Target, a DUF4387 domain-containing protein: MAETKNIRELVDVIRSKNAGPYEITFDFIFKSFDIYEKVKASKVINERLIAELYDIAIEDVISVINYDQAKAIKATIVRPRSSGAVGETDVYGAQQHAPLLSIEVPWERSKYEED

Starting antibody Fv, with each chain numbered sequentially: VH: QVQLTESGPGLVAPSQSLSITCTVSGFSEDTLYVHWVRQPPGKGLEWLVVIRHDGLKFYNSALKSRLSISKDNSKSQVFLKMNSLQTDDTAMYYCARGPSMKYWGQGTTLTVSS VL: DIELTQSPATLSVTPGDSVSLSCRASQSDAELLHWYQQKSHESPRLLIKYLNTLDSGIPSRFSGSGSGTDFTLSINSVETEDFGMYFCQQHHNSPYTFGGGTKLEIK

Backbone model:
């Protein structure tokens, strides 16, 4: 079985920011360039995963963009809608990025890093 | 609406293999993120395995040598296989969709008996 | 593997009472804990996701809280339809284990 690492082990921070009244952005800031390159190469952080995590249509994932110089990935979504007024951070209770904390990244016991 | 339906053999002899299908309806194949969970009679829930839409898989560590999972996106189906069945594999088997397991099927009963 | 210990095993209450169900993790957890209700002969139903976010359609009398290793499901003024089993599940690390459950029963 391939090993995995949870995204929490790989980032310095995941930040969320309202990008206007109908959009939220999330920044994954990775601990190192080596980690960033492995996560980018895995393609695990993509529109389909983000749509699944937030229970939104894939069309509501506006973008998932890699920023090589910043060792960062930025995801932008349309704010999730529900009858329960889910768009407010207080309704979520914890943090808007909580679903992203569940991301598991394929992580071979590295033949490049160990050796 | 999203609906999940499990189908399986019902009764199987010990040492045989199980194959159960989860059919997801009411949505496209792009959302196949499916867990399998079982519940022995009168007992709690045991998480078995998940397959993500991108094919990544995670297994219950105690059972991983006997489990396999696969999918057919064109049919919106996920398949659970389990080898070397024993009587303590008797349980209700559920599939559930989503990272937070929001959508559940009604389950299918497997009885392993000689 | 992360073990989840739910307590008590059984809670006997009268409709209208307020109750708290405990889930304790064997190691510190992020806010990746979910709560499910299961009534007799039914599939589990998601109640609370990511520690304290109510799933859509879940009555506001349900709430979740906690941090570190200690988590709580609270039901304010139990209704007759609330009796059944309650399970916590952690999604912090694979395998995504369930707790043993708490039975909420009338009396």
């Amino acid at each position: 079985m391939a090993e995995t690492k949870n995204i929490r082990e790989l980032v310095d921070v995941i930040r969320s920011k309202n990008a206007g009244p109908y959009e939220i952005t999330f920044d994954f800031i990775f601990k190192s360039f080596d980690i960033y390159e492995k996560v980018k190469a895995s393609k695990v952080i993509n529109e389909r995963l983000i749509a699944e995590l937030y229970d939104i249509a894939i069309e509501d994932v506006i973008s998932v963009i890699n920023y090589d110089q910043a060792k960062a990935i930025k995801a932008t979504i349309v704010r999730p809608r529900s009858s329960g007024a889910v768009g407010e951070t207080d309704v979520y209770g914890a943090q808007q990025h909580a679903p992203l904390l569940s991301i598991e990244v394929p992580w071979e016991r590295s033949k490049y890093e160990e050796d | 609406q999203v609906q999940l339906t499990e189908s399986g053999p019902g009764l199987v002899a010990p040492s045989q293999s199980l194959s159960i299908t989860c059919t997801v309806s009411g949505f496209s194949e792009d959302t196949l993120y499916v867990h399998w969970v079982r519940q022995p009679p009168g007992k709690g829930l045991e998480w078995l395995v998940v397959i993500r839409h991108d094919g990544l898989k995670f297994y219950n560590s105690a059972l991983k040598s006997r489990l396999s999972i696969s999918k057919d996106n064109s049919k919106s189906q996920v398949f659970l296989k389990m080898n070397s069945l024993q009587t303590d594999d008797t349980a209700m088997y559920y599939c559930a969709r989503g990272p937070s397991m929001k959508y559940w099927g009604q389950g299918t009963t497997l009885t392993v008996s000689s | 593997d992360i073990e989840l210990t739910q307590s008590p095993a059984t809670l006997s209450v009268t409709p209208g009472d307020s109750v708290s169900l405990s889930c304790r993790a064997s190691q510190s957890d992020a806010e990746l804990l979910h709560w499910y209700q299961q009534k007799s002969h039914e599939s589990p139903r998601l109640l609370i996701k990511y520690l304290n976010t109510l799933d859509s359609g879940i009555p506001s009398r349900f709430s979740g809280s906690g941090s570190g290793t200690d988590f709580t499901l609270s039901i304010n003024s139990v209704e007759t339809e609330d009796f059944g089993m309650y399970f916590c599940q952690q999604h912090h690390n694979s395998p995504y284990t369930f707790g043993g459950g708490t039975k909420l029963e009338i009396k």

All structures and binding effects here were computed rather than measured, and may be mistaken.

## Mutant 1

Heavy-chain Y103->K + light-chain Y50->F was predicted to weaken binding greatly against the starting design, which remained the running best. Light-chain Y50 had rested on target A98 and P99, while heavy-chain Y103 had only grazed target D55. The mutant could not be placed reliably, leaving it unclear whether the missing hydroxyl or the new lysine mattered more.

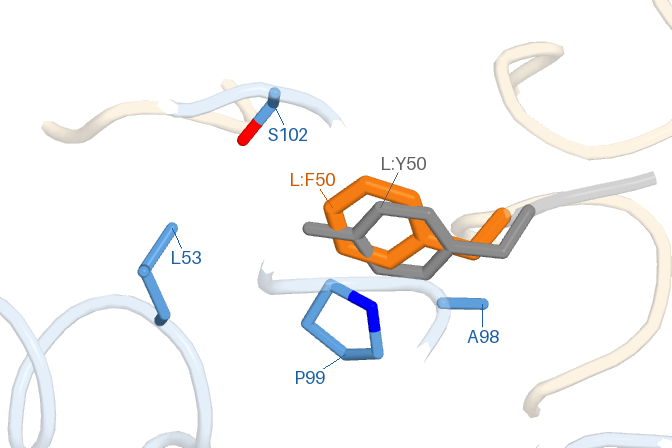
Light-chain Y50->F near target A98 and P99, with the old side chain gray, the new one orange and target residues blue. Each close-up shows one of several predicted models, with close polar atoms joined by dashes; the text goes by what most predictions agree on, which may be fewer bonds.

## Mutant 2

Predicted binding fell sharply with heavy-chain P99->H + light-chain N93->L, and both changes were dropped. Heavy-chain P99, in CDR-H3, had sat against target E52 and L53, and light-chain N93 had brushed target R8. No dependable pose emerged, though histidine may have been too bulky so close to the target helix.

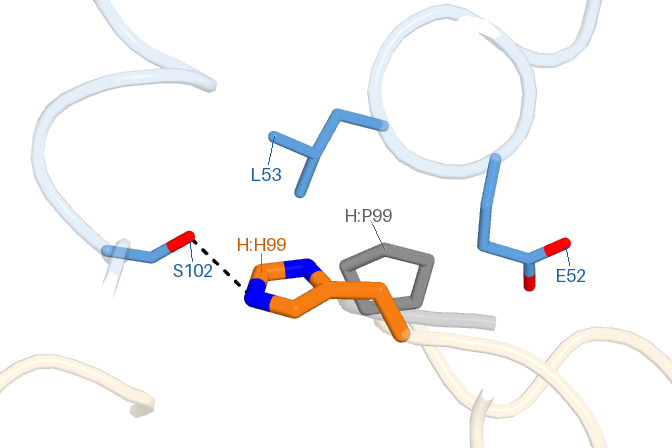
Heavy-chain P99->H beside target E52, L53 and S102.

## Mutant 3

Heavy-chain L32->Y + heavy-chain P99->A + light-chain S94->G left predicted binding about the same and was not kept. In CDR-H1, the tyrosine lay against target R48, L49 and E52, where leucine had made no lasting contact. The alanine loosened proline's contact with target E52 and L53, and the glycine just reached target E104. Gains and losses may have cancelled.

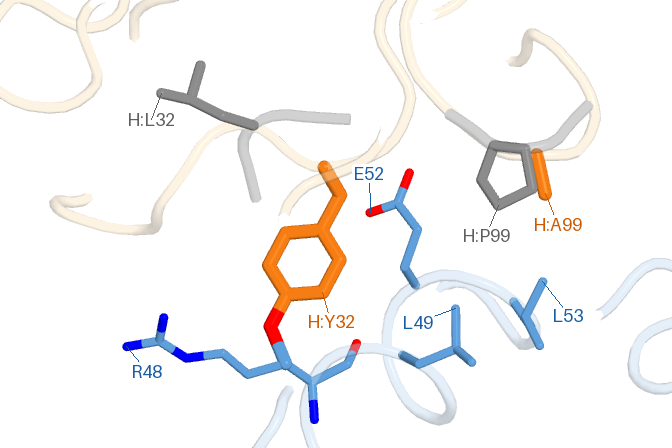
Heavy-chain L32->Y + P99->A with target R48, L49, E52 and L53.

## Mutant 4

Heavy-chain R97->Q + light-chain L32->F was predicted to weaken binding severely and was discarded. Heavy-chain R97 had formed a salt bridge with target E52, which neutral glutamine could not reproduce. Light-chain L32 had fitted against target L101 and S102, where a ring might have been crowded. Without a credible pose, either explanation remained possible.

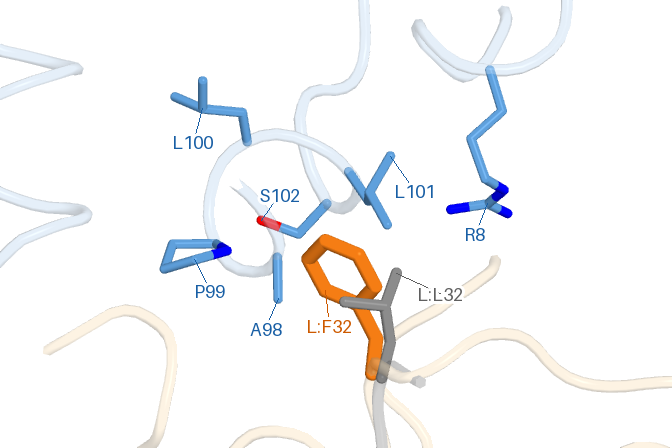
Light-chain L32->F overlaid on the earlier pose, near target L101 and S102.

## Mutant 5

With heavy-chain T31->D + light-chain E31->L, modelled binding was far weaker, so the running best stood. The threonine had made only a glancing contact with target E52, as had the glutamate with target Q95. The mutant had no reliable placement, and those faint contacts did not explain so large a loss.

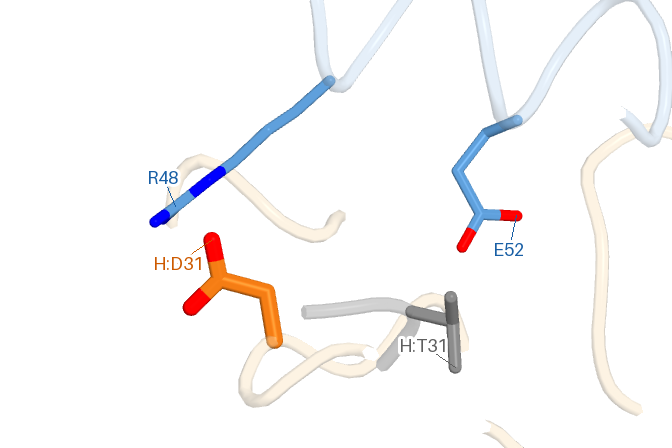
Heavy-chain T31->D overlaid on the earlier pose, near target R48 and E52.

## Mutant 6

Heavy-chain R52->M + light-chain Y96->L brought a large predicted loss of binding and was set aside. Heavy-chain R52, in CDR-H2, had hydrogen-bonded to the backbone of target E104, a residue that light-chain Y96 also skimmed. Methionine's side chain could not donate that bond, but no trustworthy complex was available to show whether this was the cause.

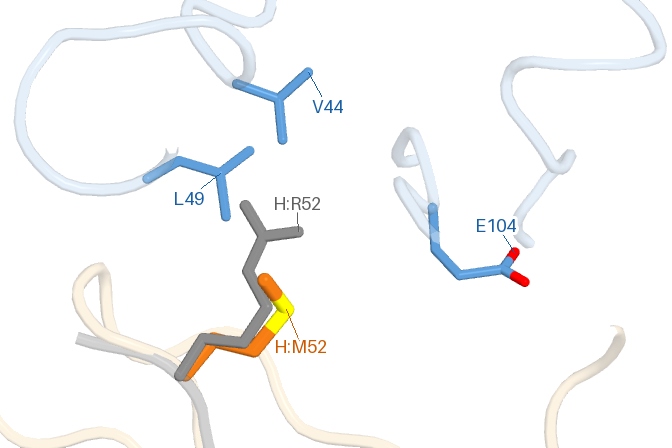
Heavy-chain R52->M superimposed on the earlier pose, with target V44, L49 and E104.

## Mutant 7

Heavy-chain D30->N + R52->Q made little difference to predicted binding and was not adopted. The aspartate's salt bridge to target R48 and the arginine's bond to target E104 both disappeared. As the Fv shifted, heavy-chain L56 met target T4, heavy-chain H53 left target R48, and light-chain D55 approached the like-charged target D55. Neither polar contact seemed indispensable, perhaps because the binder could resettle.

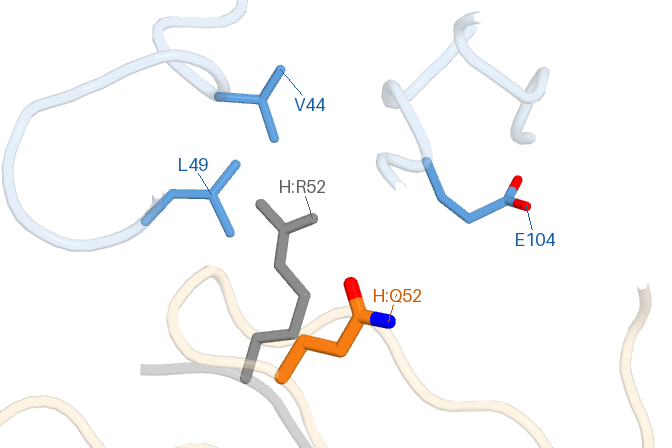
Heavy-chain R52->Q near target V44, L49 and E104.

## Mutant 8

Heavy-chain R52->Y + light-chain E31->F was expected to bind much more weakly and was rejected. Aromatic rings replaced the arginine bonded to target E104 and the glutamate at the edge of target Q95. Either ring may have been hard to accommodate, though the pose was too uncertain to tell.

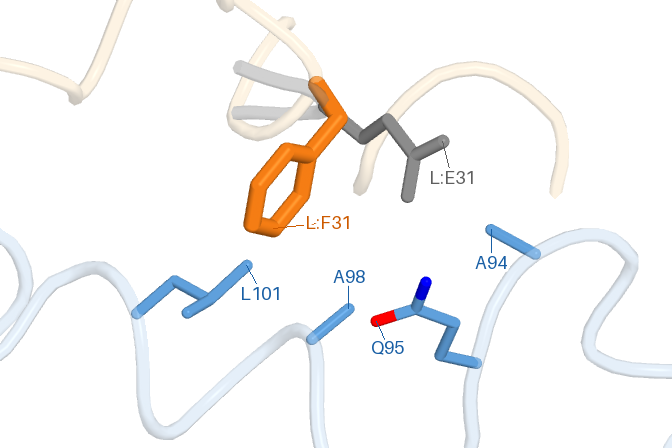
Light-chain E31->F laid onto the earlier pose, among target Q95, A98 and L101.

## Mutant 9

Heavy-chain D30->Y + heavy-chain G98->R + light-chain L32->Q was predicted to weaken binding drastically, and none of it was kept. The changes removed the charge paired with target R48, put a long side chain where glycine had grazed target E52, and made the contact with target L101 and S102 polar. No convincing pose formed, and any of the three could have contributed.

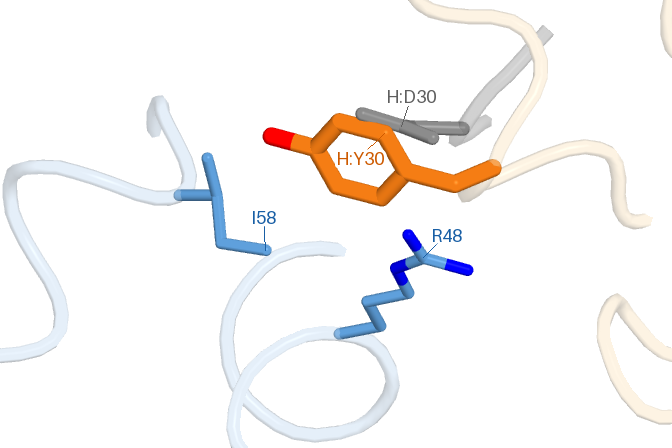
Heavy-chain D30->Y overlaid on the earlier pose, with target R48 and I58.

## Mutant 10

For heavy-chain R52->P + L56->F, computed binding fell far below the running best, still the starting design. In CDR-H2, the arginine had bonded to the backbone of target E104 and the leucine had leaned on target P106. The mutant found no clear placement, possibly because proline distorted the loop or phenylalanine crowded it.

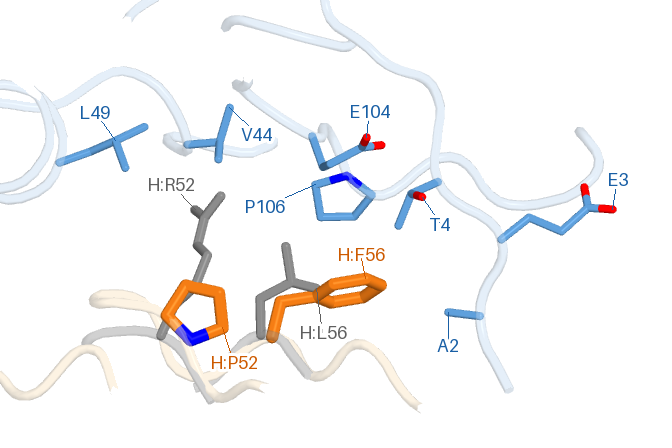
Heavy-chain R52->P + L56->F superimposed on the earlier pose, near target T4, E104 and P106.

## Mutant 11

Heavy-chain F58->V + light-chain Y96->S greatly weakened predicted binding and was dropped. Heavy-chain F58 had covered target T4 and E104, with light-chain Y96 lightly touching the latter. Shrinking both aromatics may have left this target strand poorly supported, although no reliable pose confirmed it.

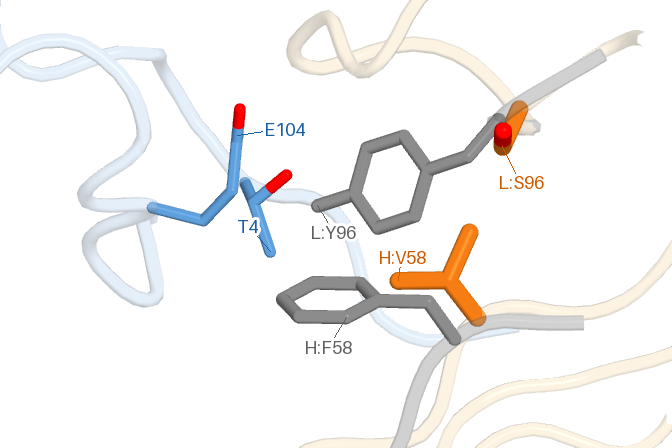
Heavy-chain F58->V + light-chain Y96->S beside target T4 and E104.

## Mutant 12

Heavy-chain H53->G + S100->T was predicted to strengthen binding and became the running best. Glycine gave up the histidine's packing against target R48 and L49, but heavy-chain L32 now reached both, and heavy-chain D30 gained packing against that arginine. Heavy-chain position 100 made no persistent contact before or after. Removing the CDR-H2 ring may have let CDR-H1 settle onto the helix, though neither change was tested alone.

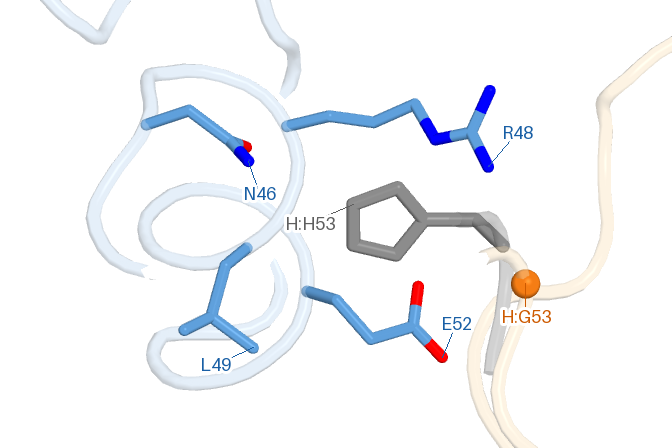
Heavy-chain H53->G near target N46, R48, L49 and E52.

## Mutant 13

Adding heavy-chain D30->S + light-chain S94->T made predicted binding much weaker, so mutant 12 stayed the running best. Heavy-chain D30 had lain against target R48, whereas light-chain S94 had no regular partner. The new pose was unresolved. Losing an acid beside the arginine may have hurt here, although asparagine had been tolerated in the shifted pose of mutant 7.

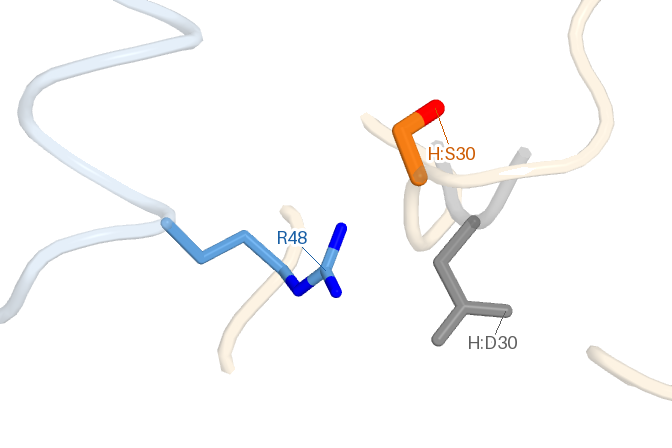
Heavy-chain D30->S beside target R48.

## Mutant 14

Heavy-chain T31->D + heavy-chain P99->A + light-chain N52->S strengthened predicted binding, and all three changes entered the running best. The alanine made a backbone hydrogen bond to target E52, where proline had packed against E52 and L53. At the two previously unengaged positions, the serine hydrogen-bonded to target D90 and the aspartate just reached target R48, against which heavy-chain D30 stopped packing.

Alanine has the backbone NH that proline lacks, which may explain its bond. Yet the same change had appeared in the neutral mutant 3, and heavy-chain T31->D in the much poorer mutant 5, so their value probably depended on the accompanying changes.

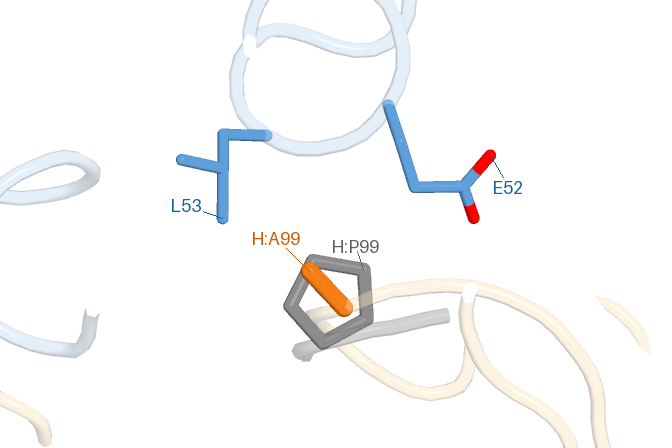
Heavy-chain P99->A with target E52 and L53.

## Mutant 15

Heavy-chain Y33->H + heavy-chain R52->W + light-chain H92->L was predicted to weaken binding sharply and was not retained. Heavy-chain Y33 had pressed on target L49 and E52, and heavy-chain R52 had bonded to target E104. Light-chain H92, in CDR-L3, had held target R8 through packing and two hydrogen bonds, one from its backbone. Leucine could not supply the side-chain bond, but with three sites disturbed and no firm pose, the cause stayed open.

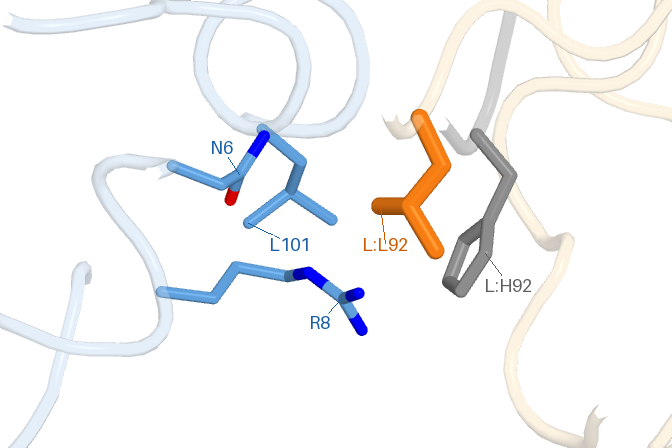
Light-chain H92->L near target N6, R8 and L101.

## Mutant 16

With heavy-chain L32->G + G98->S, binding was predicted to strengthen, and this mutant replaced mutant 14 as the running best. The leucine's packing against target R48, L49 and E52 dwindled to a light touch on E52, which heavy-chain position 98 grazed both before and after. Elsewhere, light-chain E31 gained contact with target L101, and light-chain D55 no longer sat close to target D55. The added packing and reduced repulsion may have outweighed the lost leucine.

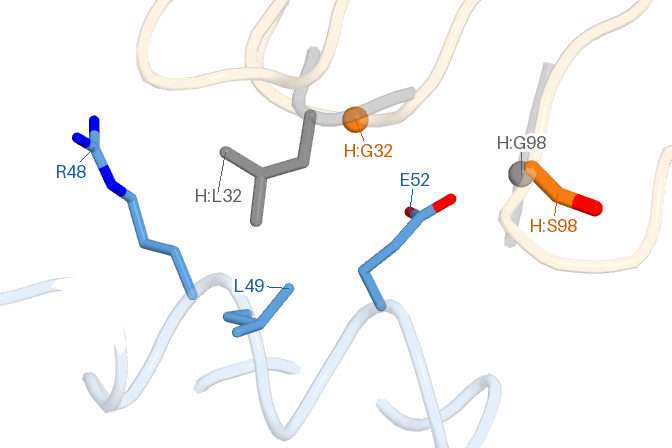
Heavy-chain L32->G + G98->S beside target R48, L49 and E52.

## Mutant 17

Heavy-chain Y33->I + heavy-chain F58->Y + light-chain H92->E gave far weaker predicted binding and was discarded. In a shifted pose, the glutamate formed a salt bridge with target R8 and a backbone hydrogen bond to target N6, while the new tyrosine and light-chain S94 hydrogen-bonded to target E104. However, isoleucine kept only target E52, losing L49 and L53. Heavy-chain D31 also lost its packing against target R48, and heavy-chain L56 left target T4 and E104. The new polar contacts apparently could not repay the lost packing.

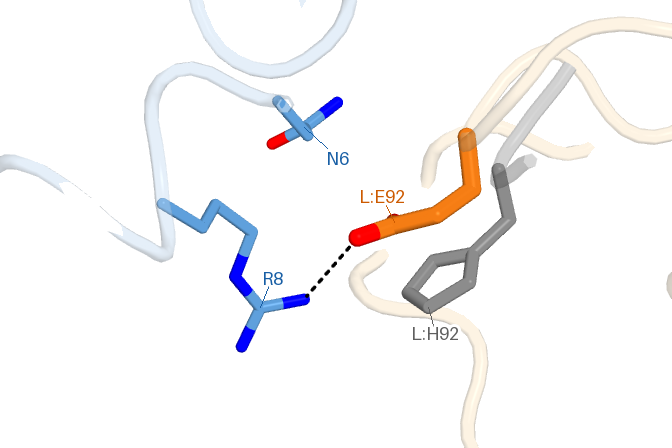
Light-chain H92->E with target N6 and R8.

## The resulting design and the target's preferences

Mutant 16 was the best design overall: VH: QVQLTESGPGLVAPSQSLSITCTVSGFSEDDGYVHWVRQPPGKGLEWLVVIRGDGLKFYNSALKSRLSISKDNSKSQVFLKMNSLQTDDTAMYYCARSATMKYWGQGTTLTVSS VL: DIELTQSPATLSVTPGDSVSLSCRASQSDAELLHWYQQKSHESPRLLIKYLSTLDSGIPSRFSGSGSGTDFTLSINSVETEDFGMYFCQQHHNSPYTFGGGTKLEIK

It carried heavy-chain T31->D + L32->G + H53->G + G98->S + P99->A + S100->T, together with light-chain N52->S. Its predicted binding was far stronger than the starting design's, with moderate confidence in the modelled interface.

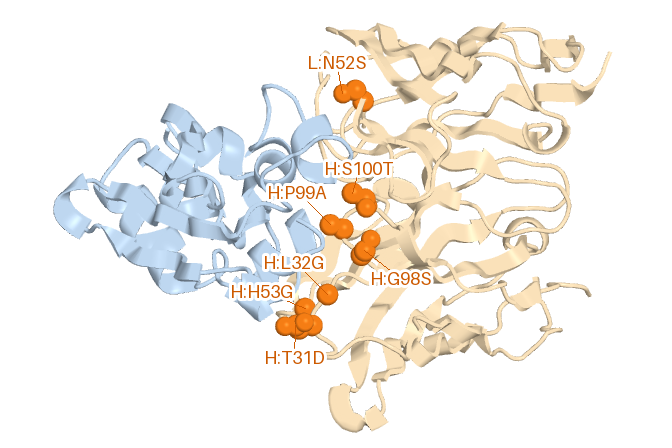
The whole final complex, with the target pale blue, the binder pale orange and side chains that differ from the start as orange spheres.

Along target R48 to D55, the predictions favored an acid at heavy-chain 31 to pair with R48, tyrosine at heavy-chain 33 to cover L49, E52 and L53, and lysine at heavy-chain 102 to pair with D55. Small residues at heavy-chain 32, 53 and 99 accompanied the gains, with the last bonding to target E52 through its backbone.

At target T4, E104 and P106, they favored hydrophobic packing from heavy-chain L56 and F58, supported by a hydrogen bond from heavy-chain R52. Light-chain E31, L32 and Y50 supplied packing across target A98, P99, L101 and S102, while the polar light-chain H92 and N93 hydrogen-bonded to target R8.

The predictions disfavored mutants with hydrophobic residues or proline at heavy-chain 52, bulky residues at heavy-chain 98 or 99, a neutralized heavy-chain R97, a replaced light-chain L32, or smaller side chains in place of the interface aromatics. Because every mutant combined changes, these preferences remained inferences, pointing toward preserved packing and compact side chains beside the target helix.